Nanobody substitutions against an AbiEii/AbiGii family nucleotidyl transferase

The target is a nucleotidyl transferase of the AbiEii/AbiGii toxin family from Deinococci.

Target sequence: MNLEQIHARLAALALPPGEFVLHSSASLVLRGILPEAVDLDIVARGPAWSRALELVAATAATLDRGRQDLRVKVGDDVEIYDGWLGEPAAAVVARAEVVAGVPCAPLADVIAMKERLDRPKDRRHLALIRAHLQERGGRLDAS

Starting nanobody (both chains numbered sequentially): DVQLVESGGGLVQPGGSLRLSCAASESISSDDIMAWYRQGPGEQRELVAVIIDERSRFYADSVKGRFTISRDNAKNMVYLLMSNLRPEDTAVYYCNRTDGGPWGQGTQVTVSS

A model of the two together, with the target as the first chain:
């Protein structure tokens, strides 16, 4: 999914504004760090989590357990969680930053999750994030 | 290969009550998230109630306060207690896991005066 496809896919979920964040690789697409993401990882609280549970009645959505959270899977390309790496969704959502019109987890949160998971793809993404920050850090870090 | 067999449906008047049962052919793990679904005439199947664990349940707004999901892991049973039934509750009711599994035949509930 590119940036336009991410916007369209999010709009189709009809999640209540202010009650969710886009996390992981899809947030990096919105930041211009990746050209595309395979899926959407969403952290949802309150009414947005209730909406995710309503989607389980829809034909392609399922609900299962993660290690420390619950997960709604919508089709092959969307995962919606009620928590993130042991942190409750309310705290994760409270840190939201708007990126390209979408509430996203802060870049620091994405870095921390990728450092913790340390999969081959996470190392590649961390390298791209570092390159992105070095390009912008010189402009933002006015000595 | 777990088969789920729904039962307890029937014809009932508005305001009435029914208890649906779901028997599993093999042991259901206490970690399995179980649910009741329903499908009305010409409608898509919808989620009615979810039992996540002994203390965590979710209900669709249309049935909240009227329906209660429960389970008995020792008997491999899941139940749906339906009270204050309305004509719009008329549907075939299905029990299943929420993570995708084969559907049973369901049990018909008809609410009519």

All structures and effects described here are computational predictions, and none has been confirmed by experiment.

1. The first design combines R55D and S56N in CDR2 with G101D in CDR3, replacing residues that have no consistent target contact. Predicted binding is greatly reduced against the starting nanobody, which remains the reference. No reliable pose emerges. The shift toward negative charge may matter, but the substitutions cannot be separated.

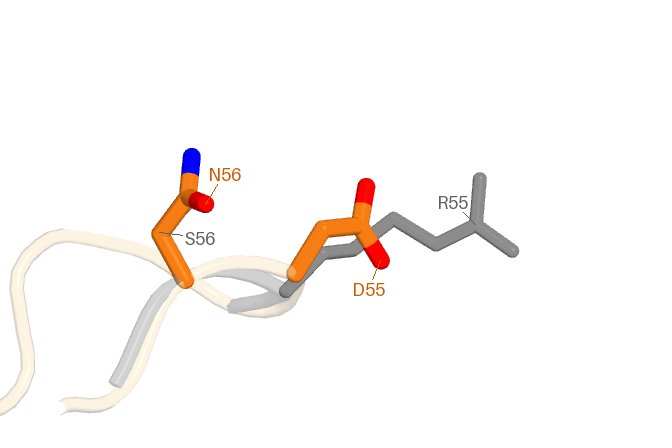
R55D and S56N overlaid on the reference pose, with old side chains gray and new ones orange; target residues, blue in other close-ups, are too distant to draw. The close-ups each come from a single predicted structure, whose polar contacts are dashed; the description keeps to bonds found in a majority of the models.

2. R57A shortens a CDR2 arginine that has no regular partner on the target. The predicted effect is negative. The nanobody's placement becomes uncertain, and direct contacts do not explain why.

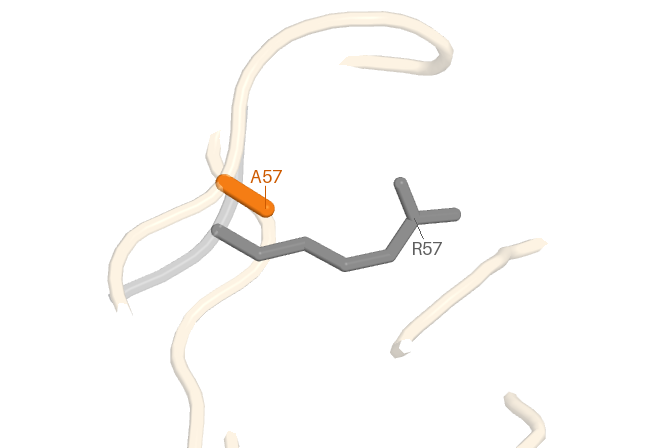
R57A, with no target residue close enough to draw.

3. D53Q in CDR2 and G100R in CDR3 replace residues that graze target R65 and T62, respectively. Predicted binding drops sharply, leaving no dependable pose. Removing an acid near arginine or crowding the glycine position could be responsible.

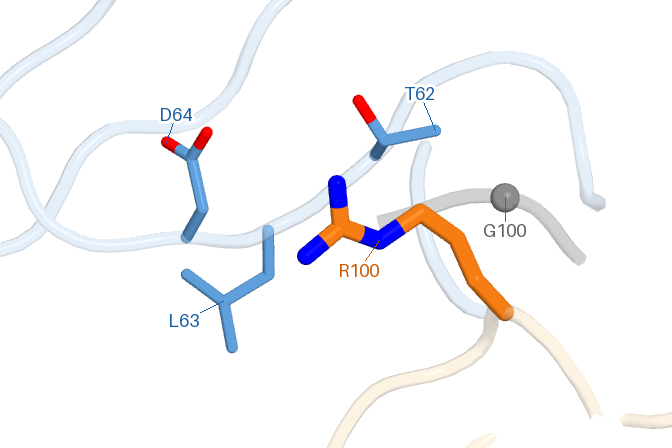
G100R with target T62, L63 and D64.

4. I33N changes a CDR1 residue resting against target L63 and D64, while F58L changes a CDR2 residue lying on target L53. Predicted binding is reduced. The complex is poorly defined, plausibly because both substitutions remove nonpolar surface.

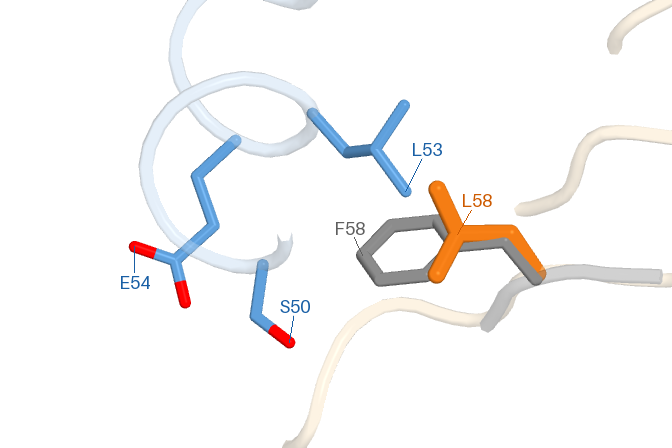
F58L overlaid on the reference pose, with target S50, L53 and E54.

5. I52T alters a CDR2 residue that contacts target L70 and makes a backbone hydrogen bond to target R65. The predicted effect is strongly negative, with no trustworthy pose. In this background, the smaller, more polar threonine may offer too little packing.

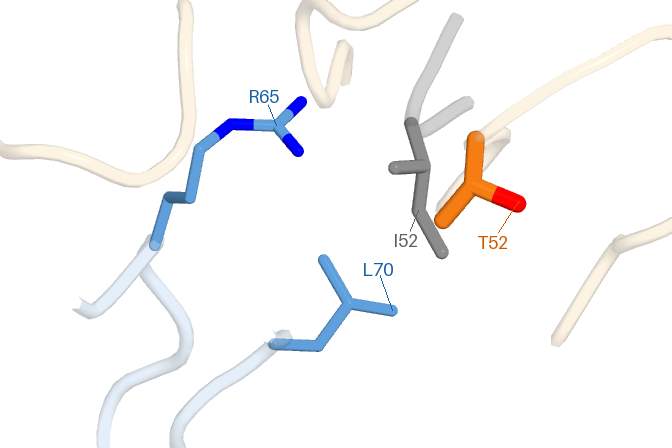
I52T with target R65 and L70.

6. Here I52T comes with I28L in CDR1 and S56R. Of the old residues, only I52 consistently touches the target, at R65 and L70. Predicted binding is greatly improved, and this design becomes the reference. Binder R56 lies against target L70 and forms a salt bridge with target D82, while binder T52 keeps the L70 contact but loses the hydrogen bond. Framework Y37 now meets target A57, framework L47 trades target A57 for L53, and binder F58 gains target W49. Since I52T alone is unfavorable, the arginine is the likeliest contributor, though this design does not isolate it.

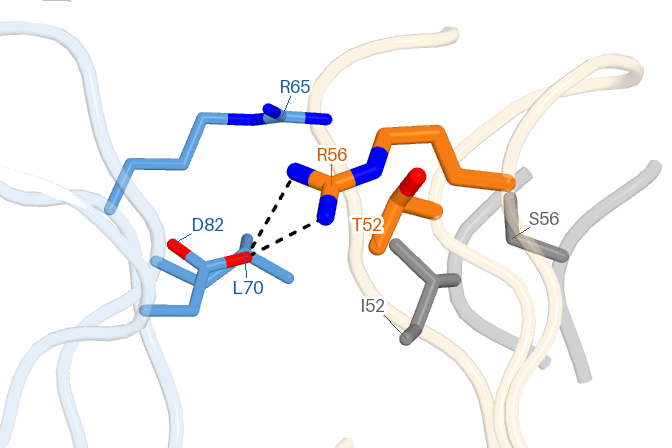
I52T and S56R with target R65, L70 and D82.

7. D99Y replaces a CDR3 aspartate in slight contact with target T62 and L63. Against the new reference, predicted binding is much reduced. No clear pose results; perhaps the bulky ring disturbs neighboring binder T98, which hydrogen bonds to the backbone of target L63.

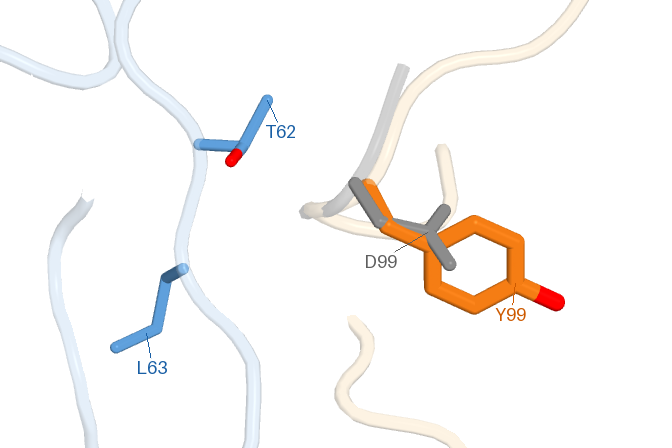
D99Y with target T62 and L63.

8. S30M in CDR1 and G100Y enlarge residues that brush target R65 and T62, respectively. The result is a large negative predicted effect. Neither new side chain finds a lasting contact, and binder D31 loses its backbone hydrogen bond to target R65, which may reflect a shifted loop.

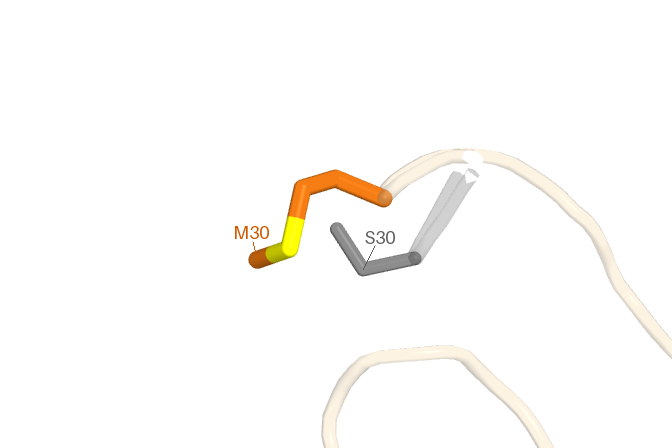
S30M, with no target residue within drawing range.

9. R56S restores the original serine in place of the arginine touching target L70 and D82. Predicted binding falls steeply, and the pose becomes unreliable. This single reversion shows that the gain in design 6 depends on position 56, probably because serine has neither the reach nor the charge to engage that patch.

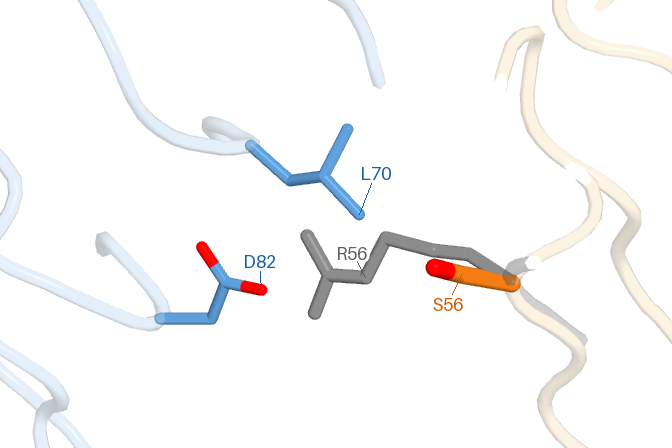
R56S overlaid on the reference pose, with target L70 and D82.

10. T52D puts an acid where threonine rests on target L70. Predicted binding is greatly reduced, even though binder D52 forms a salt bridge with target R65. The L70 contact disappears, suggesting that the ion pair cannot repay lost packing and the cost of placing a charge beside leucine.

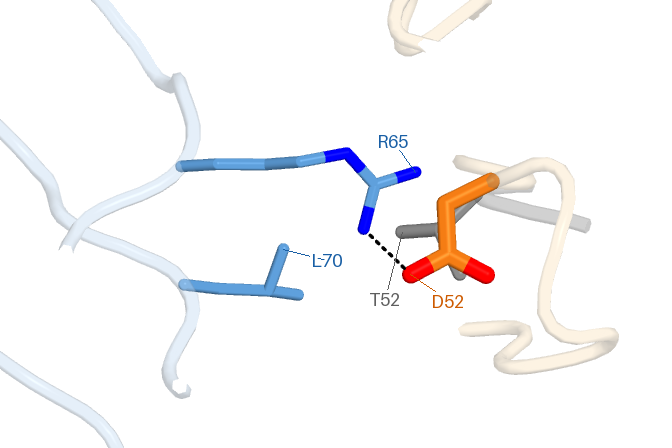
T52D with target R65 and L70.

11. D32I in CDR1 and R55N remove charges from positions without persistent target contacts. The predicted effect is positive, and both substitutions enter the reference. Neither new residue engages the target, but target R65 gains a salt bridge with binder D53 and loses its hydrogen bond with binder D31. The benefit looks indirect and cannot be assigned to either substitution.

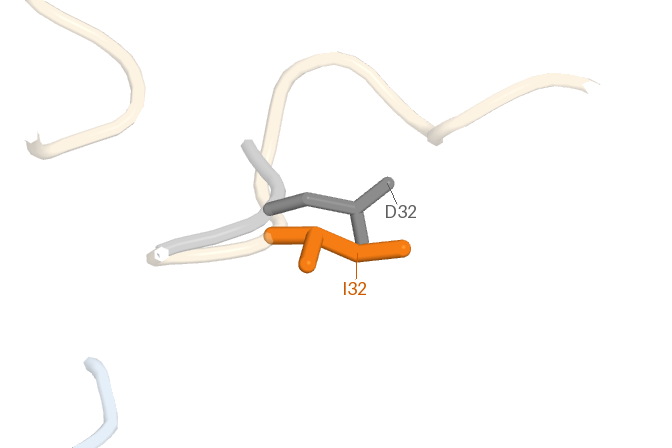
D32I, with no target residue near enough to show.

12. R56K exchanges the arginine paired with target D82 for another basic residue. Predicted binding is improved, making this the reference. The lysine only grazes D82, while binder D53 and E54 now pack against target R65. Lysine may preserve a useful positive charge while letting CDR2 settle differently.

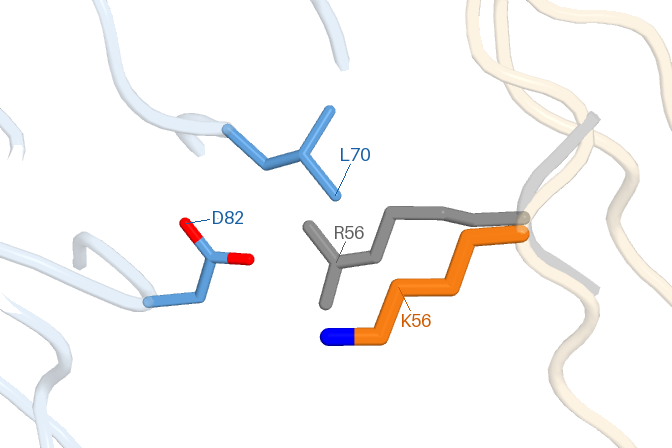
R56K with target L70 and D82.

13. D53G removes a side chain that both packs and forms a salt bridge with target R65. This reduces predicted binding. Glycine makes no regular contact, and binder E54 also loses its packing on R65. Binder K56 gains a salt bridge with target D82, apparently too little to compensate.

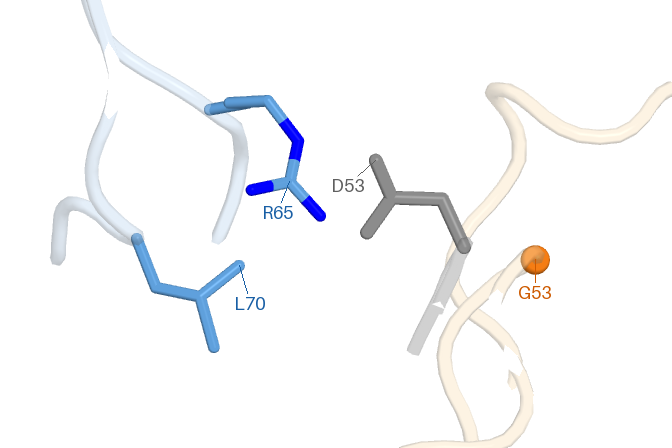
D53G with target R65 and L70.

14. The next design carries I33L, T52S and T98V. Binder I33 contacts target L63 and D64, T52 contacts target L70, and T98 leans on target L63 while hydrogen bonding to its backbone. The predicted effect is strongly negative, and no credible pose remains. Valine lacks threonine's hydrogen-bonding hydroxyl, although altered packing at either other position could also contribute.

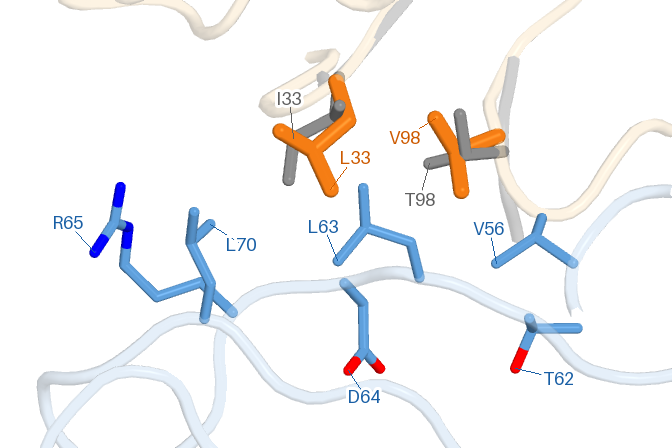
T98V and I33L overlaid on the reference pose, with target residues including T62, L63 and D64.

15. V50Q and T52Y enlarge CDR2 residues, the first skimming target L63 and the second resting on target L70. Predicted binding is sharply reduced. With the placement uncertain, crowding and added polarity near these leucines are only possible explanations.

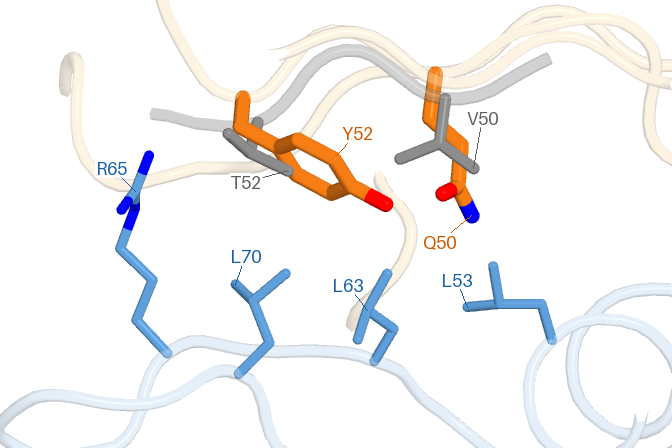
T52Y and V50Q with target L53, L63, R65 and L70.

16. I33S is paired with D99L. The isoleucine sits against target L63 and D64, and the aspartate lightly touches target T62, L63 and D64. A large reduction in predicted binding follows, without a reliable pose. Serine probably covers L63 poorly, but D99L may share the responsibility.

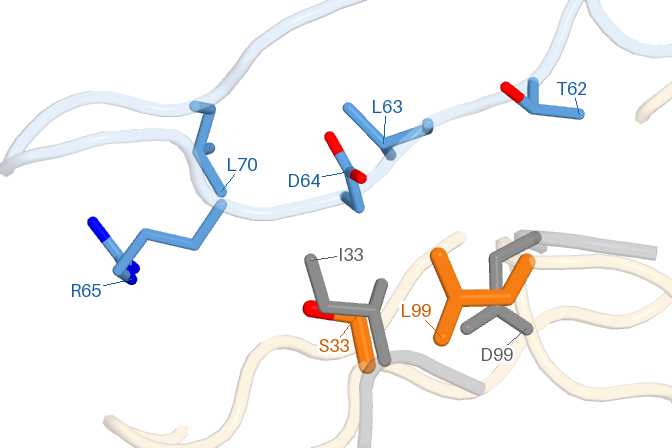
I33S and D99L overlaid on the reference pose, with target residues including T62, L63 and D64.

17. E54Q neutralizes a CDR2 glutamate that lies along target R65 and forms a salt bridge with it. Predicted binding is essentially unchanged, and the reference keeps E54. Glutamine retains the packing without the salt bridge, so this charge seems dispensable, perhaps because binder D53 already supplies an acid.

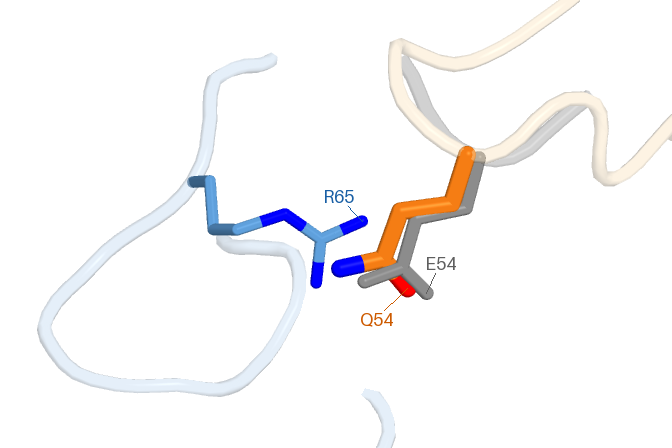
E54Q with target R65.

18. I33W and D99G replace the isoleucine on target L63 and D64 and the aspartate skirting target T62 through D64. The predicted effect is large and negative. The complex is ill defined; tryptophan may be too bulky, or glycine may loosen CDR3.

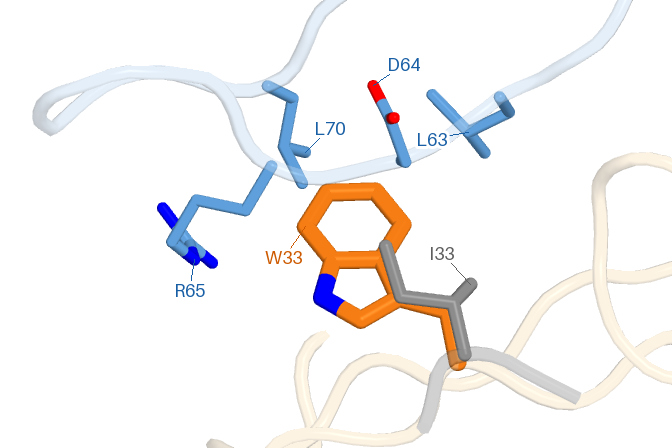
I33W overlaid on the reference pose, with target L63, D64, R65 and L70.

The best design overall is design 12, carrying I28L, D32I, I52T, R55N and S56K. Its predicted binding is greatly improved over the start, and its interface is modelled with confidence.

Final sequence: DVQLVESGGGLVQPGGSLRLSCAASESLSSDIIMAWYRQGPGEQRELVAVITDENKRFYADSVKGRFTISRDNAKNMVYLLMSNLRPEDTAVYYCNRTDGGPWGQGTQVTVSS

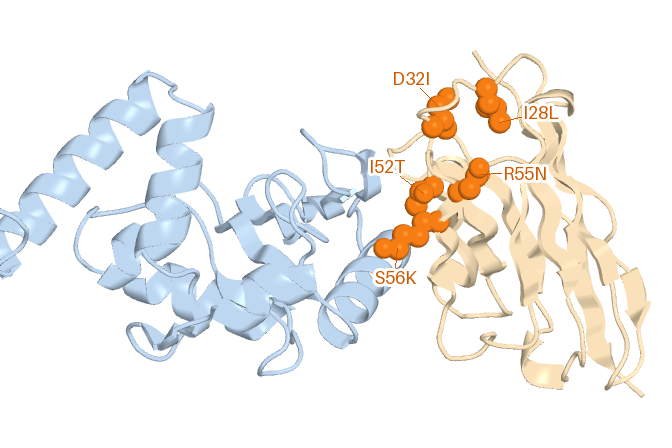
The final complex, with the target pale blue, the nanobody pale orange and side chains that differ from the start as orange spheres.

The predictions favor a binder that covers the target's nonpolar surface and complements the nearby charges. On the target's strands, that means binder I33 against L63 and D64, a compact, uncharged binder T52 against L70, and binder T98 hydrogen bonding to the L63 backbone. On the helical side, aromatic and aliphatic residues carry the interface: binder Y37 meets target A57, L47 meets target L53, and F58 spans target W49 and L53 while also reaching L70.

For charge, the predictions favor an acid at binder position 53 facing target R65, whereas glutamate or glutamine serves at 54. Binder position 56, near target D82, prefers a long basic side chain, with lysine ahead of arginine, and T52 appears in favored designs only alongside one.

The predictions argue against aspartate at binder position 52, glycine at 53, serine at 56, alanine at 57 and tyrosine at 99. Every design that changes binder I33 or G100 also has reduced predicted binding, though always with other substitutions present. An added salt bridge is not enough to favor a design when existing packing is lost along the way.